Side-chain swaps in a minibinder against a hydrogenase maturation protease

The target is a hydrogenase maturation protease from Actinomycetes.

Target sequence: MKVLIAGLGNVFCTDDAFGVSVIEVLARRSWPDGVEVRDFGIRGIHLAYQLLEPYQLVVLVDVVQRGEVPGTVYVMEAEPGAVPEDEVAMDAHDLGPDAVLALVPRLGGTLGRVVVVGCEPAELGAGIGLTPAVQGAVETAARLVTDLVVAERVSP

Starting binder: MTLSEAYEKVREEIRKYKNGEIGKDSPAYQKALKLMKLLGIDPETGVLVVRSEHYDYQLEQLEKEQQ

However plausible they look, the structures and binding effects here are all computed, not measured.

Q: Binder Y7, in the first helix, rests against target V75 and L148 and hydrogen-bonds to E77. What does Y7H do?

A: The predicted effect is negative, so the starting design remains the baseline. H7 keeps only V75, and binder S4 loses its hydrogen bond to the target's L144 backbone. The smaller ring probably cannot span this patch.

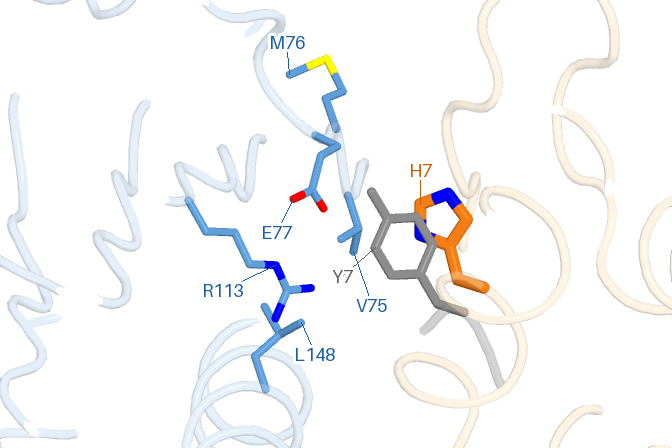
Y7H near target V75, E77 and L148, with the old side chain gray, the new one orange and target residues blue. These views use one predicted model apiece and draw its polar contacts as dashes; the description keeps to bonds found in a majority of the models.

Q: On the binder's strand, V49 lies against target E68 and Y74. How does V49S fare?

A: Its predicted effect is positive, and it becomes the baseline. S49 stays against Y74 and hydrogen-bonds to E68, while binder S52 gains a bond to the target's G136 backbone. A hydroxyl may suit the acidic neighbor better, though the E68 bond does not persist in later baselines.

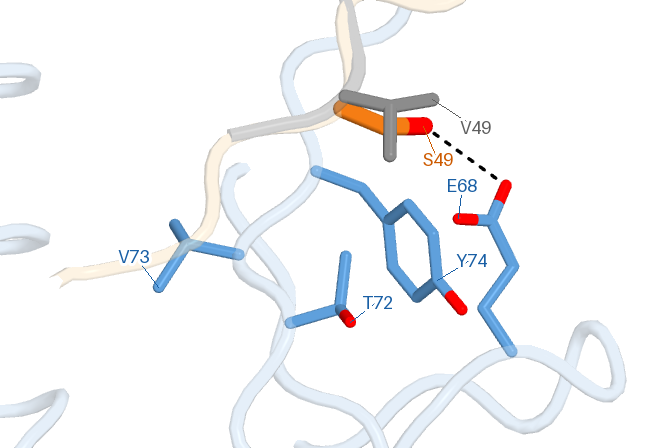
V49S with target E68 and Y74.

Q: Binder L48 pairs backbone to backbone with target V75 and also leans on it. What comes of L48F?

A: The swap is carried forward, with a positive predicted effect. F48 makes the same contacts, so they do not explain the gain. The larger ring may simply fill the space better.

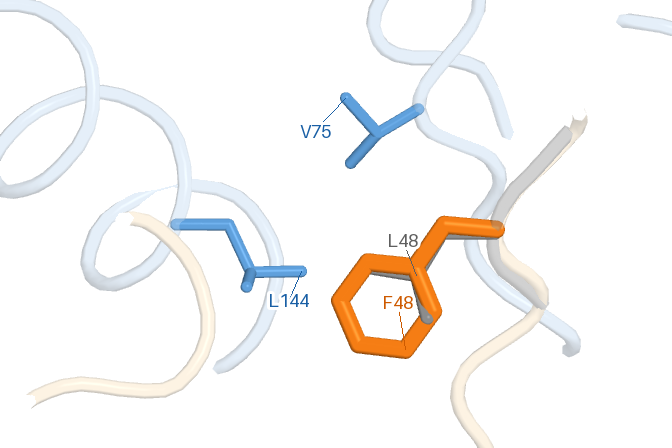
L48F beside target V75 and L144.

Q: Binder R11 forms a salt bridge with target E77, V47 touches R66, Y74 and M76, F48 pairs with V75, and Y55 lies on T140, R143 and L144. What about R11A+V47F+F48L+Y55N?

A: The predicted effect is strongly negative, and the baseline stands. The binder cannot be placed reliably, so there are no new contacts to read. Several interface positions change together, and no single swap can be blamed.

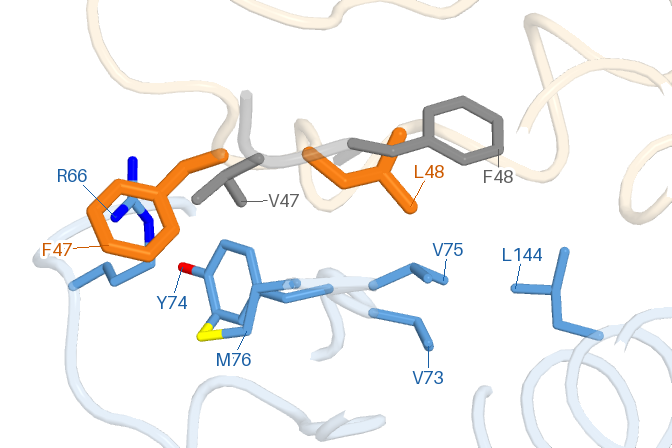
V47F and F48L, overlaid on the baseline's pose, with target R66, Y74, V75 and M76.

Q: Binder Y7 touches target V75, E77 and L148, S52 hydrogen-bonds to G136 and T140, and G40 and Q58 have no steady partner. What follows from Y7W+G40K+S52A+Q58L?

A: This variant becomes the baseline, as the predicted effect is positive. W7 spreads over target V75, M76, E77, V115 and L148, without tyrosine's hydrogen bond. A52 only grazes its former partners, and K40 and L58 make no lasting contact. The broad indole is the likeliest contributor, but it is not tested alone.

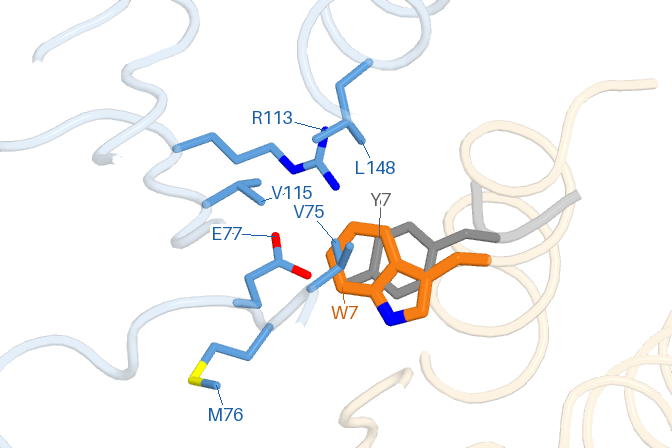
Y7W among target V75, M76, E77, V115 and L148.

Q: Binder E8 bridges to target R113 and touches L148, but sits near the like charge of E152. Binder A52 brushes G136 and T140. Where does E8L+A52P lead?

A: It leads to a positive predicted effect and a new baseline. L8 keeps L148, shedding both the salt bridge and the repulsion. P52 settles against target G71, G136 and A137, although binder D42 loses its bridge to R66. Proline may fit these small residues and steady the start of its helix, while leucine suits a nonpolar neighbor. Either swap could be responsible.

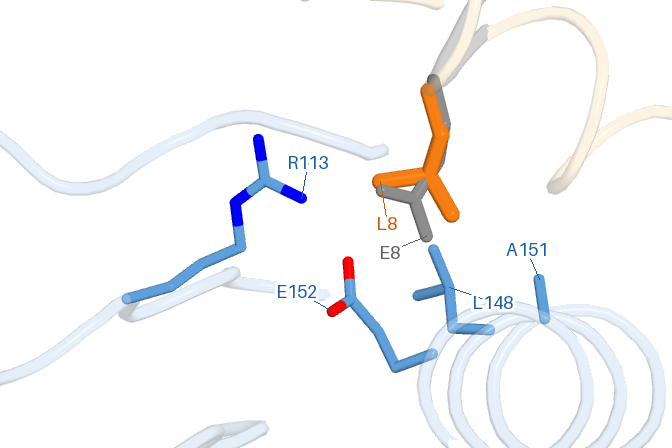
E8L with target R113, L148 and E152.

Q: Binder L8 sits against target L148. Does L8I change anything?

A: The predicted effect is neutral, and L8 stays. I8 touches the same residue, suggesting that the branching of this nonpolar side chain matters little.

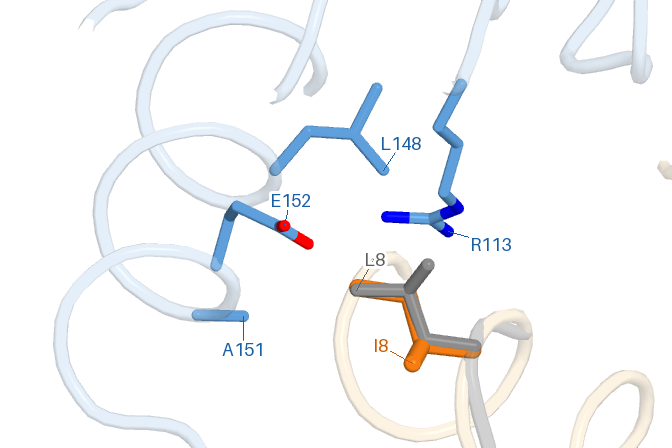
L8I beside target L148.

Q: Binder W7 covers target V75, M76, E77, V115 and L148. What happens with W7V?

A: Here the predicted effect is negative, so W7 is kept. V7 reaches only V75, and the return of binder D42's bridge to target R66 does not make up for it. As with histidine, a smaller side chain seems to leave the patch underfilled.

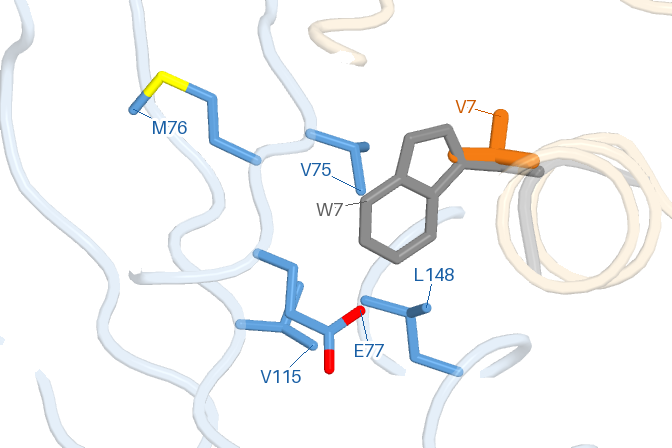
W7V with target V75, M76, E77, V115 and L148.

Q: Binder L3 grazes target L144, G46 grazes V75, F48 pairs with V75, and P52 meets G71, G136 and A137. How does L3M+G46F+F48S+P52Y turn out?

A: The variant is dropped, with a strongly negative predicted effect and no trustworthy placement on the target. Large rings at 46 and 52 may crowd the interface, and serine at 48 removes nonpolar bulk, but these possibilities cannot be separated.

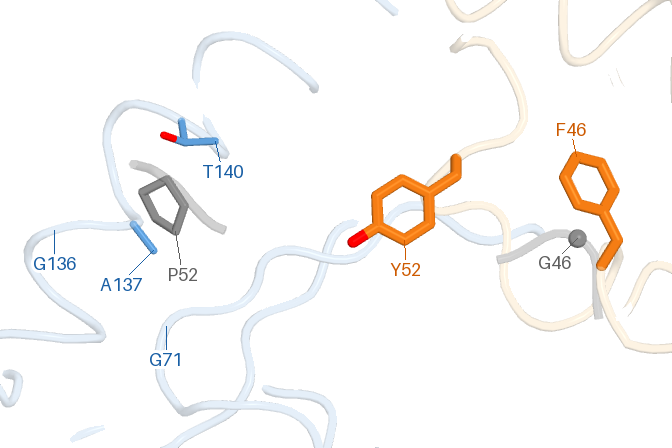
P52Y and G46F, overlaid on the baseline's pose, with target G71, G136, A137 and T140.

Q: Binder Y55 lies on target T140, R143 and L144, while D42, G46 and L59 lightly touch R66, V75 and R143, respectively. What does D42E+G46P+Y55F+L59V bring?

A: The baseline holds, because the predicted effect is negative. E42 bridges to target R66, F55 keeps tyrosine's partners, P46 skims V75 and M76, and V59 loses contact. These contacts do not account for the decline. Proline might strain the loop, or the tyrosine hydroxyl might matter.

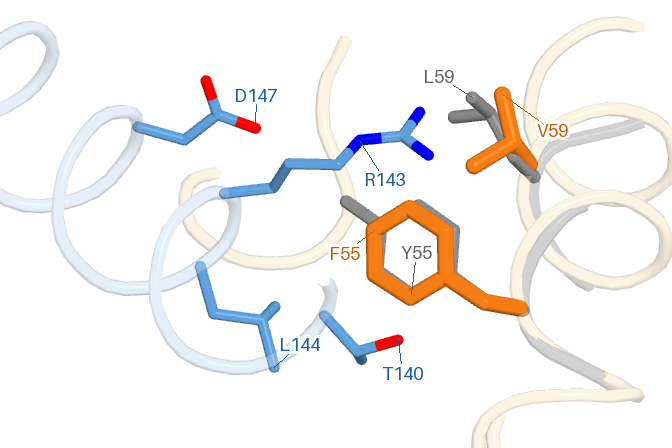
Y55F and L59V near target T140, R143 and L144.

Q: Binder S4 hydrogen-bonds to the target's L144 backbone and touches D147 and L148. Binder V47 meets R66, Y74 and M76, V50 pairs with V73, and H54 has no steady partner. What about S4A+V47I+V50L+H54N?

A: Together their predicted effect is neutral, and none is adopted. A4 loses the hydrogen bond and binder R51 slips off target V69, but I47 and L50 preserve the old contacts. These mild swaps appear tolerated, unless gains and losses cancel.

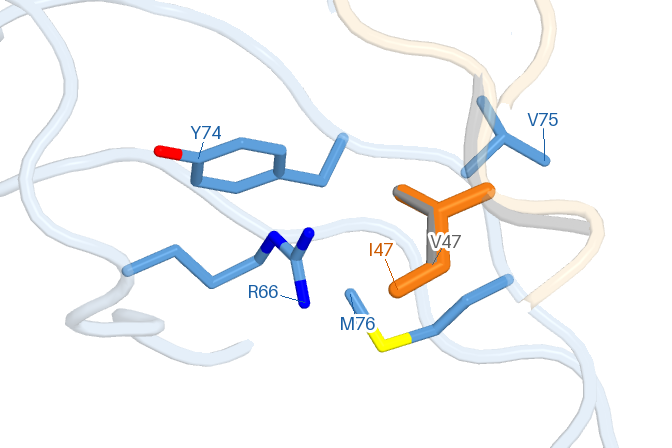
V47I with target R66, Y74 and M76.

Q: Binder L59, in the last helix, only just reaches target R143. What is the effect of L59Q?

A: The prediction is essentially unchanged, as is the baseline. Q59 has no steady contact, which suggests that this position lies at the margin of the interface.

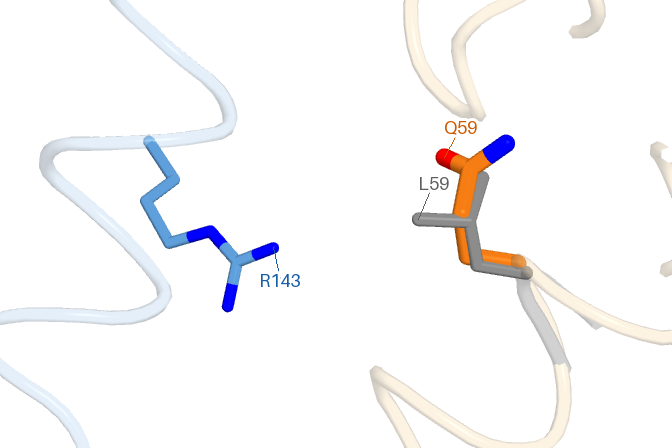
L59Q near target R143.

Q: Binder L3 grazes target L144, S4 bonds to that residue's backbone, L8 touches L148, and S49 touches Y74. What results from L3F+S4D+L8Y+S49A?

A: A strongly negative predicted effect rules the variant out. F3 gains target V75, L144 and L148, D4 bridges to R113, and A49 keeps Y74. However, Y8 finds no steady partner, binder W7 loses L148, and binder T2 loses D147. The first helix seems to have shifted, giving up more than its new contacts provide.

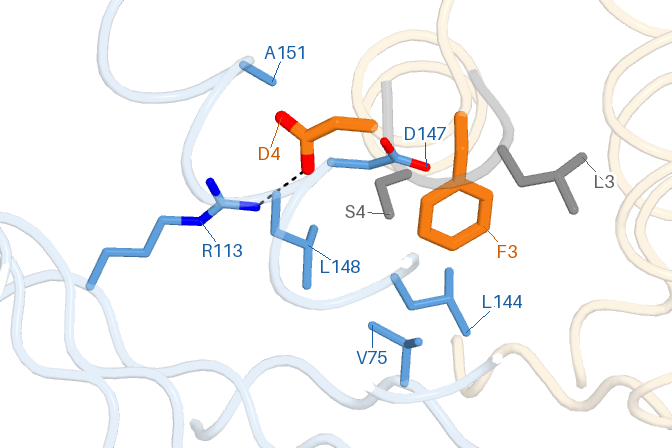
S4D and L3F with target V75, R113, L144 and L148.

Q: Binder S4 sits by target D147 and L148, its hydroxyl bonded to the L144 backbone. How does S4V compare?

A: S4 stays, since the predicted effect is neutral. V4 rests against the same residues without the hydrogen bond, while binder W7 loses L148. Nonpolar contact can apparently stand in for the bond.

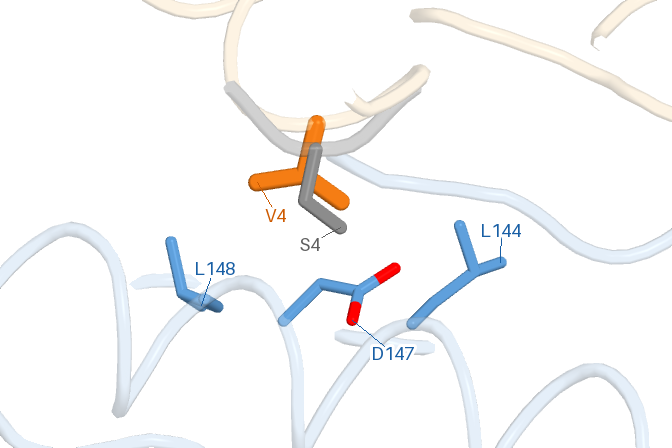
S4V beside target L144, D147 and L148.

Q: Binder R11 bridges to target E77, F48 pairs with V75, and T45 and L59 skim R66 and R143, respectively. What does R11A+T45G+F48L+L59Y do?

A: The predicted effect is strongly negative, leaving the baseline in place. A11 scarcely reaches E77, L48 keeps the pairing, and G45 and Y59 have no steady contact. Losing the salt bridge and undoing the favorable L48F are plausible causes. R11A and F48L also appeared together in an earlier strongly negative variant, but R11A is never isolated.

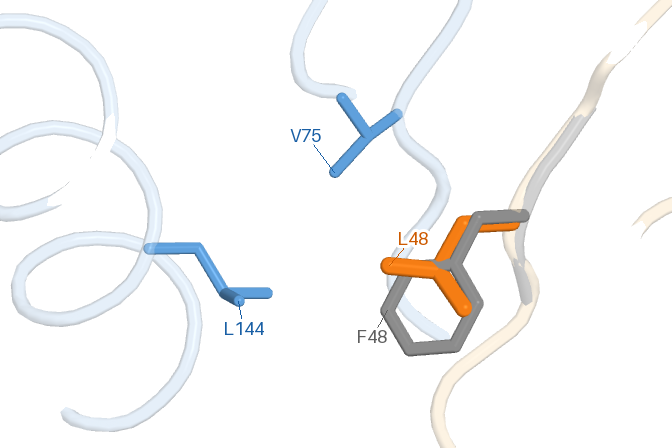
F48L with target V75 and L144.

Q: Binder S49 touches target Y74, and V50 pairs with V73. What comes of S49T+V50L?

A: The predicted effect is neutral, and the pair is not kept. T49 touches target E68 as well as Y74, and L50 retains the pairing. Binder R15 gains a bridge to E77 but nears the like charge of R113. The strand probably tolerates both swaps because its backbone bonds survive.

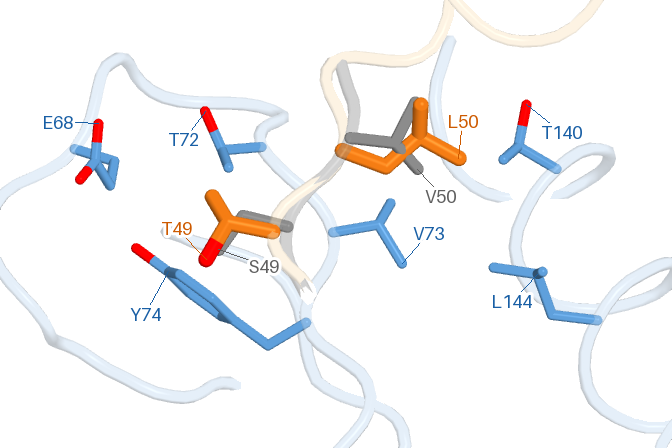
S49T and V50L with target E68, V73 and Y74.

Q: Binder E5 touches target A151, and L59 brushes R143. What happens with E5L+L59G?

A: The baseline stays, with no appreciable predicted effect. L5 still touches A151, and G59 has no steady contact. Neither position seems to ask much of its side chain.

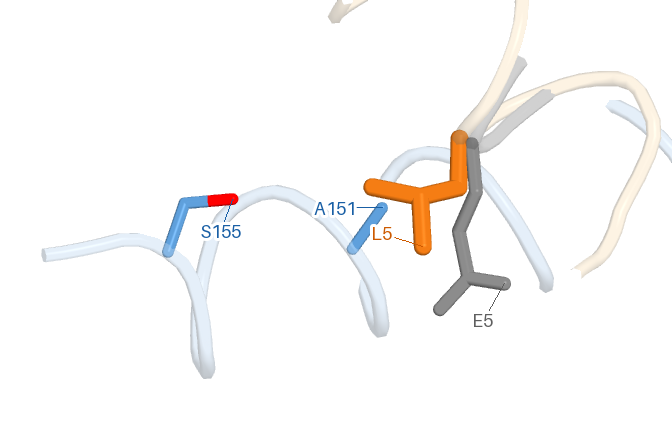
E5L near target A151 and S155.

The best design overall carries Y7W+E8L+G40K+L48F+V49S+S52P+Q58L. It is predicted to be far better than the start, with a confidently modelled interface.

Final binder: MTLSEAWLKVREEIRKYKNGEIGKDSPAYQKALKLMKLLKIDPETGVFSVRPEHYDYLLEQLEKEQQ

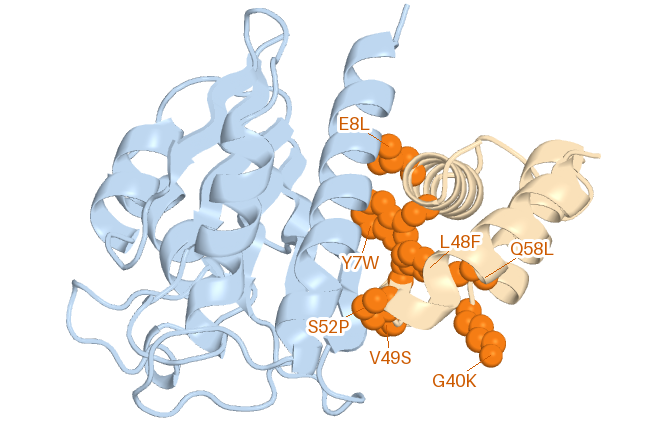
The final complex, with the target pale blue, the binder pale orange and the side chains that differ from the start as orange spheres.

The predictions favor a binder whose strand pairs with target V73 and V75 through positions 50 and 48, with phenylalanine at 48 and a small hydroxyl residue at 49. Valine or isoleucine at 47 lies against target Y74 and M76. In the first helix, they favor a large aromatic at 7, best tryptophan, spanning target V75 to L148, and leucine or isoleucine at 8. Position 4 accepts serine or valine.

With less certainty, because the swaps came in groups, they favor keeping binder R11 opposite target E77, proline at 52 against G136 and A137, and Y55 along the target's helix. Binder D56 bridges to target R143 but is never varied. Positions 5 and 59 seem permissive.

The predictions argue against shrinking position 7 or 48, and combinations that put large rings at 3, 8, 46, 47 or 52 fare badly. A salt bridge to target R66 comes and goes without tracking the outcome, so covering the nonpolar surface around V75 and L148 looks like the better priority.